# Nanobody substitutions against a VRR-NUC domain protein

The target is a VRR-NUC domain-containing protein from Alphaproteobacteria, possibly one domain of a longer chain.

Target sequence: MSFRVLDALPALVHRFGETVNKVPDDRNGRLGLENKKVMGFKTGGGKAIGLDVYPANLDCVRLWIEPPAPPPMAGIILLEPKKCADLRRRELSALADAKGIYIEAKSRTAFEALLEWYS

The site combines a hydrophobic patch, formed by helical L6, L9, P10 and V13, strand residue M39 and loop residues V53, P55 and L58, with loops bearing charged E18, E34 and K36. The starting nanobody covers the patch with CDR3, while CDR1 and CDR2 meet the charged loops.

Starting nanobody, numbered sequentially rather than by an antibody scheme: QVQLQESGGGLVQAGGSLRLSCAASGRIFSDEAMGWFRQAPGKEREFVAAVSWSSGRTYNADSVKGRFTISRDNAKNTVSLQMNSLKPEDTAVYYCAAGFLIAGGLFLPIYWGQGTQVTVSS

Structure prediction before any mutation:
Amino acid sequence: MSFRVLDALPALVHRFGETVNKVPDDRNGRLGLENKKVMGFKTGGGKAIGLDVYPANLDCVRLWIEPPAPPPMAGIILLEPKKCADLRRRELSALADAKGIYIEAKSRTAFEALLEWYS
Amino acid sequence: QVQLQESGGGLVQAGGSLRLSCAASGRIFSDEAMGWFRQAPGKEREFVAAVSWSSGRTYNADSVKGRFTISRDNAKNTVSLQMNSLKPEDTAVYYCAAGFLIAGGLFLPIYWGQGTQVTVSS
């Protein structure tokens, strides 16, 4: 069984509560959430974390976190820096413009270890 | 955390109507949605309908458009599914879900109810 966005998202909501990157509805009534590609959160220590929810990436778990990169951890893969306009929201700006460390968590165990390390 | 409690399932004749309700305990955030999925015997669980918690905008699967209406009551933390013109093909276990709407209009469920059986007889 692969580790996917749907497996990771409940843990982020449980740990950090509601997302911080609201997108306003457009004037034609289309929900801003329908264009959301990042589910952004703040840790208790005030650091940003973003879950990549772009439709093509739902079958894996990829995240942005604030520097520095985590130490080597089993199941955590550092990926090429990645830009996403959704990260330019004030609440996530520490991750914007490729400033965020873009990573993949290959398993629930790896993901939970990463979150424990990242506060 | 959100816990979901469904009600309203049962047996109904084809052409009839049924109303499902789902009560959520815990907080539903403004950028979340609630909705319904169903699973018929031998089939994968499929999306039925969802409603955005903040805007009230609704989304329906093509197979139920014009027949099913989802609605919400933010004050009572409930979502309901009015099912009209029921067909034997609508027979399934119906699951309430809470989660997020994301790009492309996709509903990502996080929390699930236990399911309620809907059986439509000919």
């Amino acid at each position: 069984m692969s580790f996917r966005v749907l497996d990771a998202l409940p843990a982020l909501v449980h740990r950090f509560g509601e997302t911080v990157n609201k997108v306003p509805d457009d004037r034609n009534g289309r929900l801003g959430l329908e264009n959301k590609k990042v589910m952004g959160f703040k840790t208790g220590g005030g650091k940003a974390i973003g879950l990549d929810v772009y439709p093509a990436n739902l079958d894996c778990v990829r995240l942005w976190i604030e520097p520095p990169a985590p130490p080597p951890m089993a199941g955590i893969i550092l990926l090429e820096p990645k830009k996403c306009a959704d990260l330019r929201r004030r609440e996530l700006s520490a991750l914007a413009d490729a400033k965020g460390i873009y990573i993949e968590a290959k398993s629930r165990t790896a993901f939970e270890a990463l979150l424990e390390w990242y506060s | 955390q959100v816990q979901l409690q469904e009600s309203g399932g049962g047996l109904v004749q084809a052409g009839g109507s049924l109303r499902l309700s789902c009560a959520a305990s815990g907080r539903i955030f403004s950028d979340e949605a609630m909705g319904w999925f169903r699973q018929a015997p031998g089939k994968e669980r499929e999306f039925v309908a969802a409603v955005s918690w903040s805007s009230g905008r609704t989304y329906n699967a093509d197979s139920v458009k014009g027949r099913f209406t989802i609605s919400r009551d933010n004050a009572k933390n409930t979502v309901s599914l009015q099912m009209n013109s029921l067909k034997p093909e609508d027979t399934a276990v119906y699951y309430c879900a809470a989660g997020f709407l994301i790009a492309g209009g996709l509903f990502l469920p996080i929390y699930w109810g236990q399911g309620t059986q809907v059986t439509v007889s000919s």

All structures and binding effects here are predictions and may be mistaken. Each mutant is built on, and compared with, the incumbent, the best design so far. Substitutions are always in the nanobody.

## I102->V

Problem: CDR3's I102 rests against target V53 and L58. What does removing one carbon do?

Solution: Predicted affinity is about the same, and the incumbent stays. Valine keeps target V53 but loses L58, while binder L108 shifts its packing, perhaps compensating.

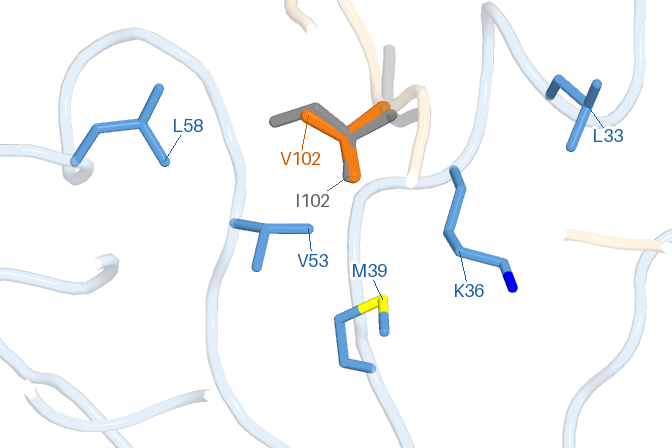
I102->V near target V53 and L58, with the old side chain gray, the new one orange and target residues blue. Dashes in these pictures mark polar contacts in a single prediction; the text goes by what most predictions agree on, which may be fewer bonds.

## R57->Y

Problem: R57 in CDR2 hydrogen-bonds to the target's G29 backbone and touches L31. How does tyrosine compare?

Solution: It leaves predicted affinity essentially unchanged and is not kept. Tyrosine lies against target G29 and R30, so ring packing may offset the lost bond.

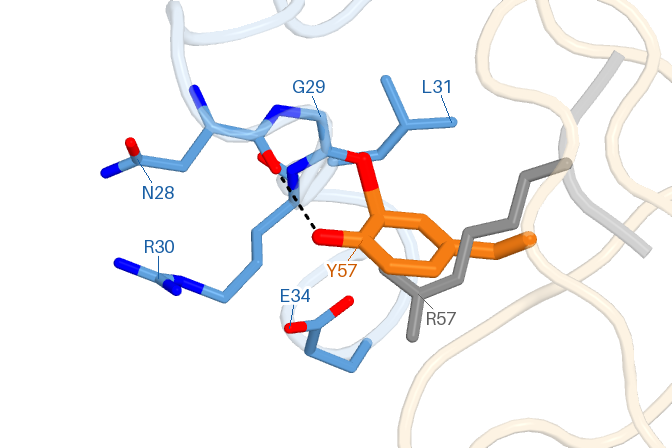
R57->Y beside target G29, R30 and L31.

## I110->N

Problem: CDR3's I110 sits on target L9 and P10. What happens with a polar residue of similar size?

Solution: Predicted affinity is far lower, and no reliable binding arrangement emerges. The amide probably gives up water without finding hydrogen-bond partners on this greasy helix.

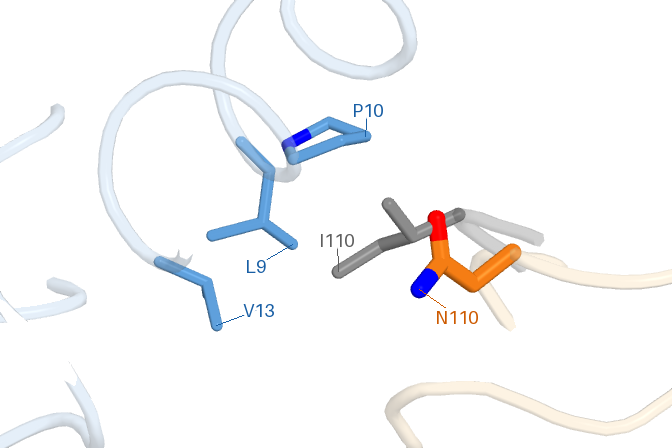
I110->N by target L9, P10 and V13.

## F29->R, D31->N and L106->I

Problem: In CDR1, F29 touches target E18, while D31 hydrogen-bonds to target T19, touches L33 and forms a salt bridge with K36. CDR3's L106 meets target P55. How do the three substitutions fare together?

Solution: This mutant has higher predicted affinity and becomes the incumbent. R29 adds a salt bridge to target E18, N31 trades the old contacts for a hydrogen bond to the target's N21 backbone, and I106 reaches both target P55 and L58. Any of these could contribute.

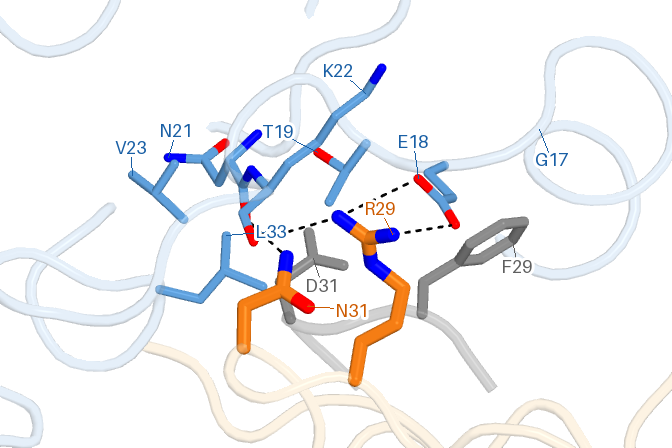
F29->R and D31->N near target E18, T19 and N21.

## N31->L

Problem: Binder N31 hydrogen-bonds to the target's N21 backbone. What does leucine do in its place?

Solution: Predicted affinity is lower, so asparagine stays. Leucine makes no lasting contact, the nanobody shifts, and its R29 stops packing against target E18. A polar side chain here probably helps anchor CDR1.

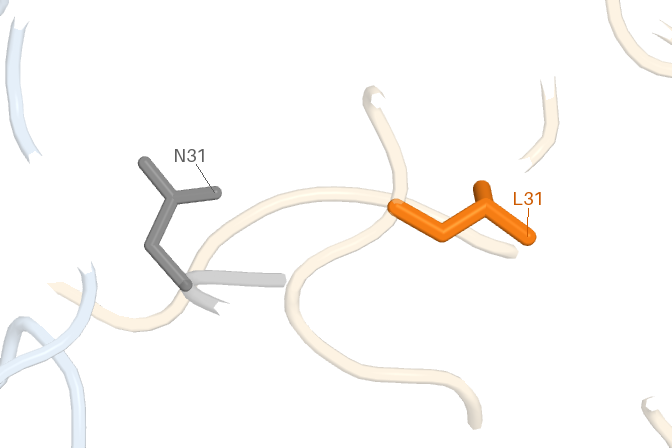
N31->L, with the old binder overlaid on the new pose and no target residue close enough to draw.

## R29->A, S55->F and L101->F

Problem: Binder R29 pairs with target E18. CDR2's S55 grazes target E34, and CDR3's L101 packs against it. What follows from one smaller side chain and two aromatic ones?

Solution: The trio gives lower predicted affinity and is dropped. F55 meets target V23 and D26, and F101 meets target L31, but A29 hardly reaches E18. The lost salt bridge is a plausible cause, though not isolated here.

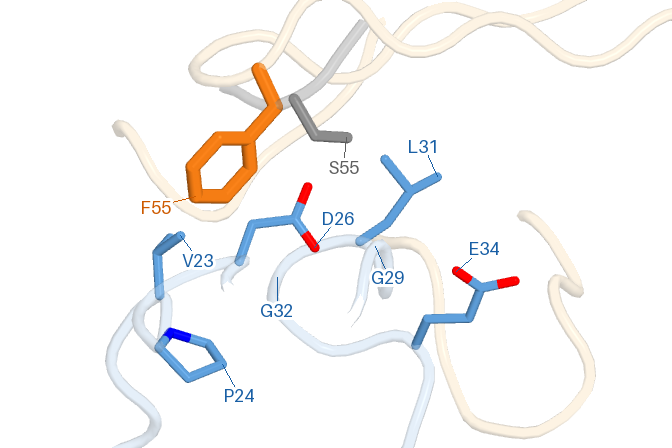
S55->F near target V23, D26 and E34.

## R29->I

Problem: Binder R29 offers target E18 both packing and opposite charge. How does an uncharged side chain compare?

Solution: Predicted affinity comes out lower, and arginine remains. Isoleucine still touches target E18 but cannot form the salt bridge, suggesting that the charge itself matters.

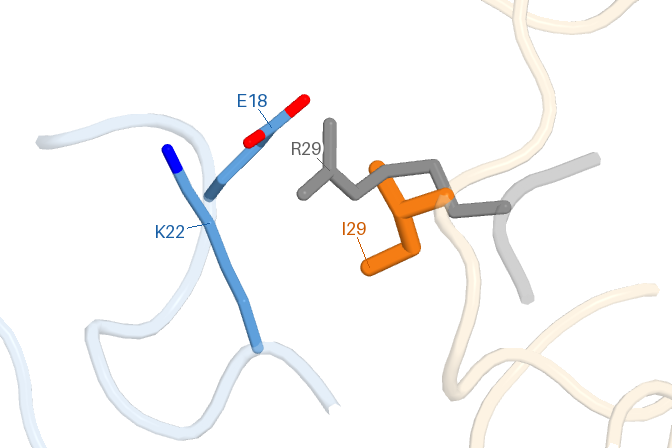
R29->I beside target E18 and K22.

## G104->T

Problem: CDR3's G104 only brushes target E34. What does adding a side chain do?

Solution: Little changes in predicted affinity, and the incumbent stands. Threonine meets target K36 and P55, but the nanobody shifts, and its Y59 and L101 lose contacts with target E34. Gains and losses may cancel.

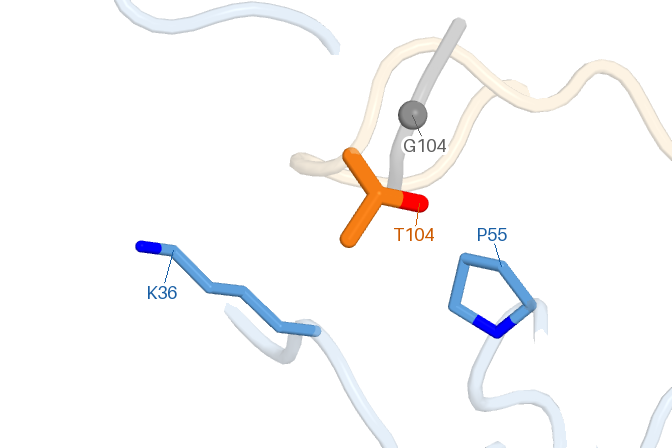
G104->T by target K36 and P55.

## S52->G, S54->A and L108->W

Problem: In CDR2, S52 skims target E34 and S54 has no stable partner. CDR3's L108 lies on target L6 and L9. What comes of trimming both serines and enlarging the leucine?

Solution: The mutant is rejected with much lower predicted affinity and no dependable placement. Tryptophan may crowd the helix, although the missing serine hydroxyls could also matter.

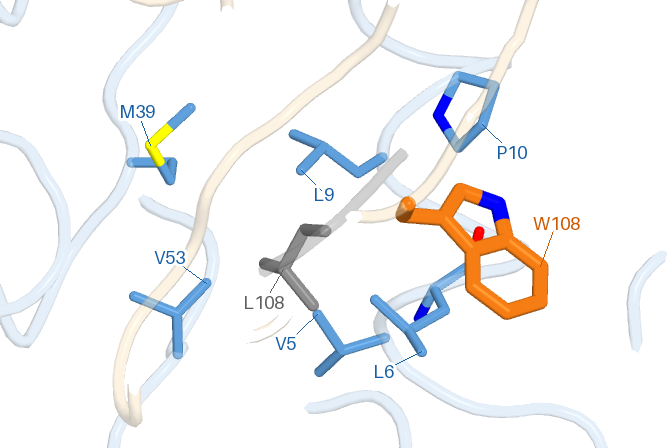
L108->W among target L6, L9 and V53.

## S30->F

Problem: CDR1's S30 makes no consistent target contact. What does a large ring do here?

Solution: Predicted affinity is lower, so serine stays. Phenylalanine merely grazes target D25, and binder L101 loses target E34. The ring may be a poor match for this charged loop.

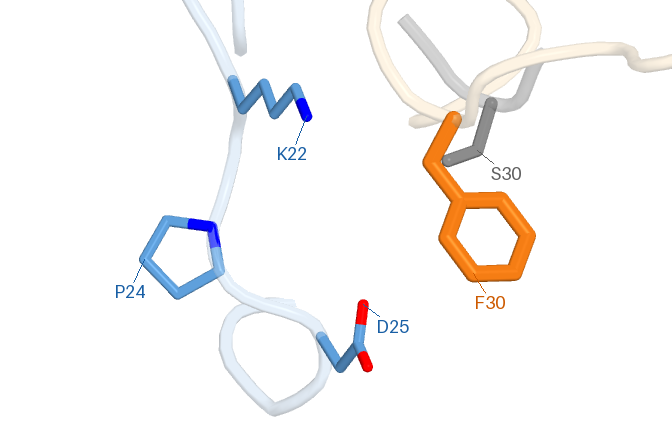
S30->F near target K22, P24 and D25.

## I102->T

Problem: Binder I102 contacts target V53 and L58. How does a smaller, partly polar residue fare?

Solution: Predicted affinity holds about level, leaving the incumbent in place. Threonine packs against target M39 and V53. As with valine, a compact branched shape seems sufficient.

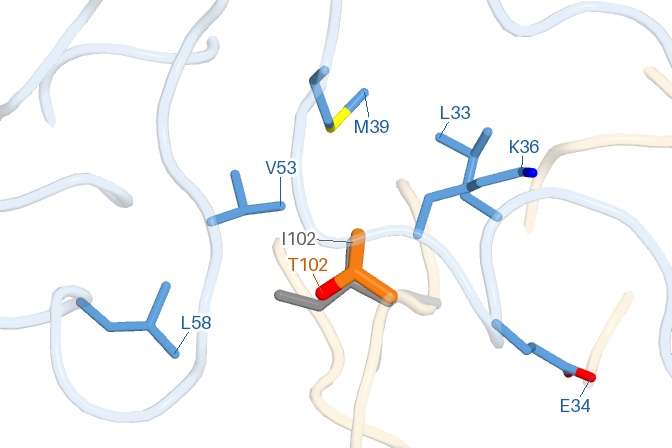
I102->T among target M39, V53 and L58.

## I110->V

Problem: Binder I110 now covers target L9, P10 and V13. What does shortening it do?

Solution: Valine gives higher predicted affinity, making this the incumbent. It touches the same three residues, so the contacts do not explain the gain. It may fit more comfortably while preserving the hydrophobic character that asparagine lacks.

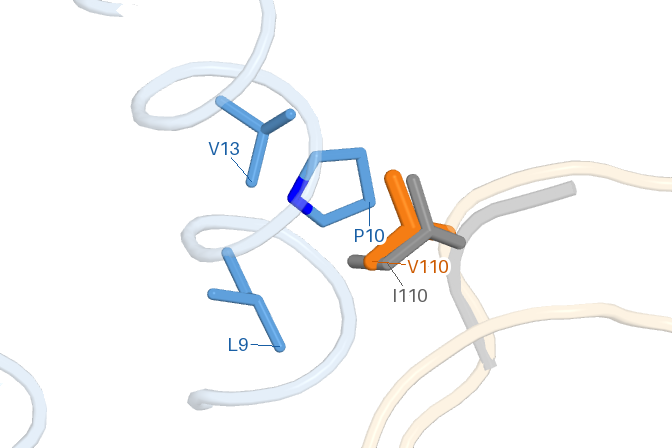
I110->V against target L9, P10 and V13.

## S52->D, L108->M and P109->S

Problem: Binder S52 grazes target E34, L108 now contacts target V5, L9 and V53, and CDR3's P109 rests on target L6. What is the effect of changing all three?

Solution: Predicted affinity is far lower, and none is kept. M108 still packs against the patch, but D52 and S109 scarcely reach the target, and binder I102 and I106 lose target V53 and P55, respectively. Losing proline may loosen CDR3, or aspartate may suit the acidic surroundings poorly.

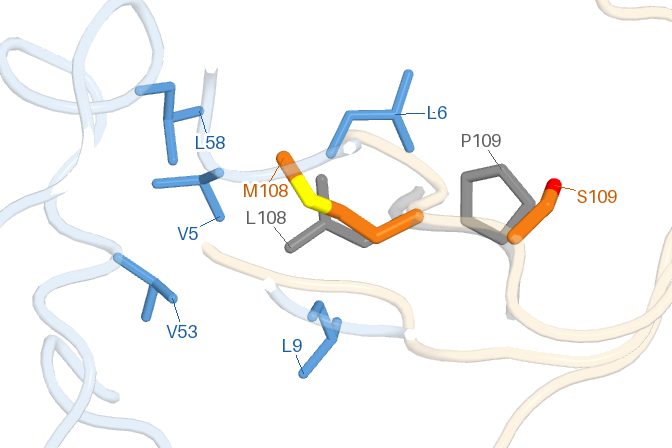
L108->M and P109->S near target V5, L6 and L9.

## I106->E

Problem: Binder I106 lies against target P55 and L58. How does a charged residue compare?

Solution: Isoleucine stays, because predicted affinity is lower with glutamate. It keeps target L58 but loses P55, and its charge probably sits poorly on this nonpolar surface.

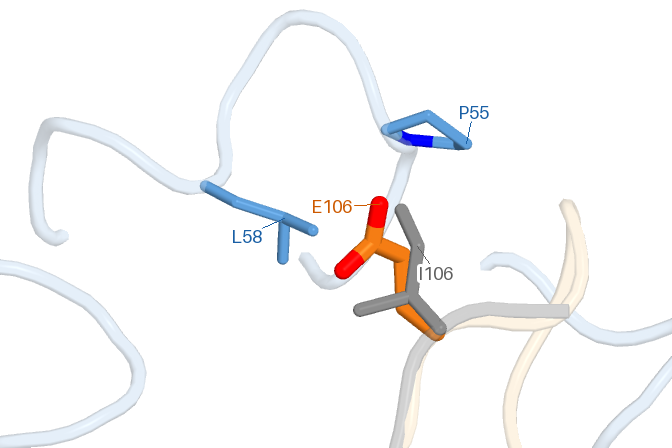
I106->E by target P55 and L58.

## S55->M, I102->K and L108->V

Problem: Binder S55 has no regular partner, I102 touches target V53 and L58, and L108 touches target V5, L9 and V53. What does this combination do?

Solution: No trustworthy complex emerges, and predicted affinity is much lower. Lysine may bury a charge, or valine may underfill the patch, but their effects cannot be separated from methionine's.

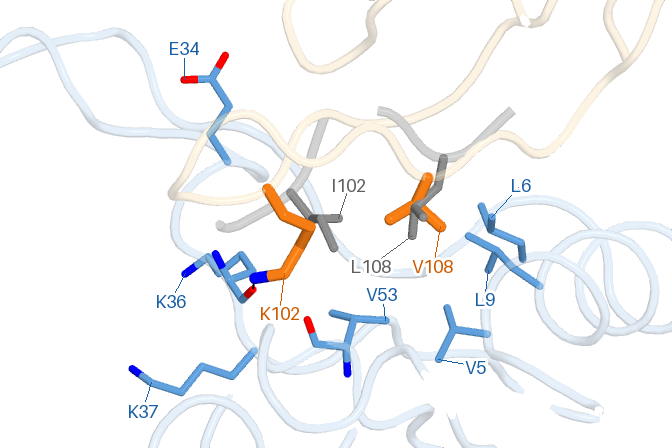
I102->K and L108->V near target L9, K36 and V53.

## P109->F

Problem: Binder P109 sits on target L6. How does a larger hydrophobic ring fare?

Solution: Predicted affinity is far lower, with no convincing placement, so proline stays. Its compact ring restricts the backbone and may hold binder L108 and V110 against the helix.

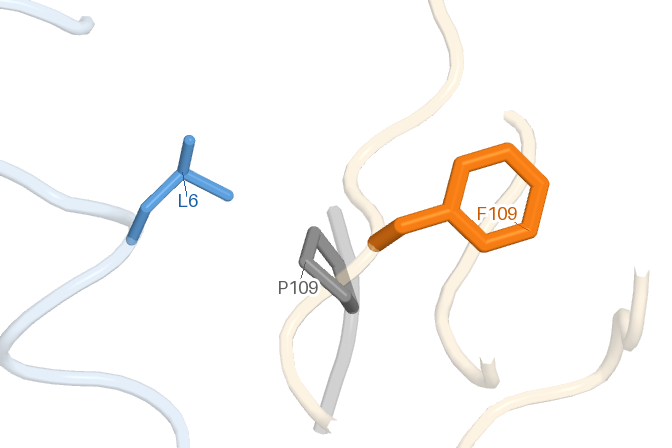
P109->F beside target L6.

## S55->G

Problem: Binder S55 lacks a lasting target contact. What does removing its side chain do?

Solution: Predicted affinity is higher, and the mutant becomes the incumbent. Glycine only brushes target R27, but binder S30, W53 and S54 all gain hydrogen bonds to target D25. Its backbone freedom probably lets CDR2 settle against that loop.

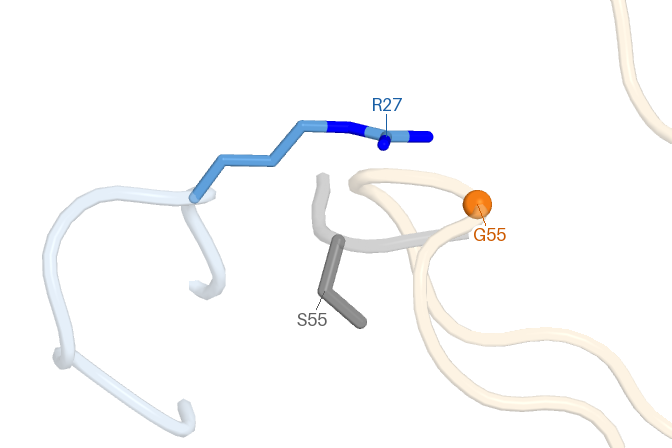
S55->G near target R27, with the old binder overlaid on the new pose.

## G55->L, I102->M and P109->V

Problem: Binder G55 skims target R27, I102 meets target V53 and L58, and P109 meets target L6. What happens when all three change?

Solution: The incumbent stays, as predicted affinity is lower. L55 touches target V23, M102 moves to target L33, K36 and M39, and V109 hardly reaches target L6. The nanobody shifts, breaking its R29 salt bridge to target E18 and its S30 bond to target D25. These losses may outweigh the new packing, though no single substitution can be blamed.

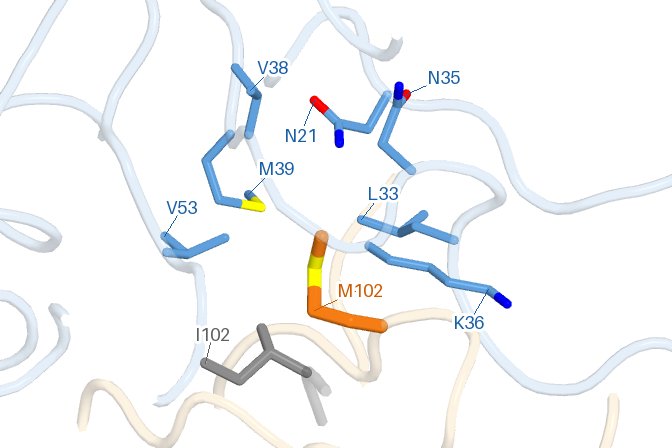
I102->M among target L33, K36 and M39.

## The resulting design

The best design carries F29->R, D31->N, S55->G, L106->I and I110->V. Its predicted affinity is far higher than the starting nanobody's, and its interface is modelled with confidence.

Final sequence: QVQLQESGGGLVQAGGSLRLSCAASGRIRSNEAMGWFRQAPGKEREFVAAVSWSGGRTYNADSVKGRFTISRDNAKNTVSLQMNSLKPEDTAVYYCAAGFLIAGGIFLPVYWGQGTQVTVSS

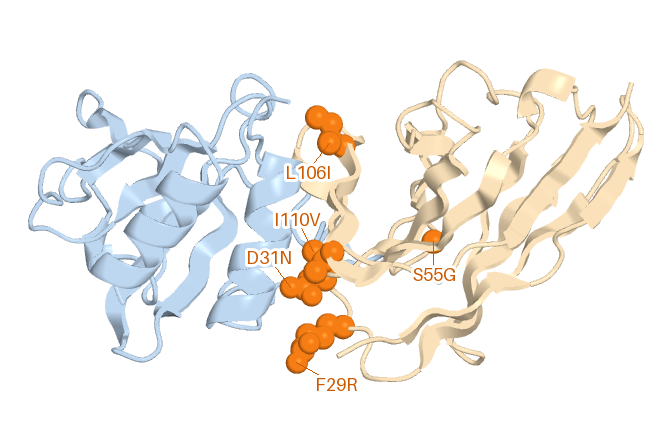
The final complex, with the target pale blue, the binder pale orange and side chains that differ from the start as orange spheres.

## What this target wants

The predictions favor a hydrophobic CDR3 with closely fitting side chains. Binder L108, P109 and V110 cover target V5, L6, L9, P10 and V13, while binder F100 meets target T19, L33 and M39. Binder I102 and I106 cover target V53 and L58, with valine or threonine tolerated at 102.

At the target's loops, the predictions favor polar partners: arginine at binder 29 for target E18, and asparagine at 31 for the target's N21 backbone. Glycine at 55 appears to help binder S30, S52, W53, S54 and R57 gather around target D25, while binder R57 and Y59 hold target E34.

The predictions argue against asparagine at binder 110, glutamate at 106, phenylalanine at 30 or 109, and hydrophobic replacements for R29 or N31. Every mutant replacing L108 or placing a bulky residue at 55 also has lower predicted affinity, although those substitutions appear only in combinations.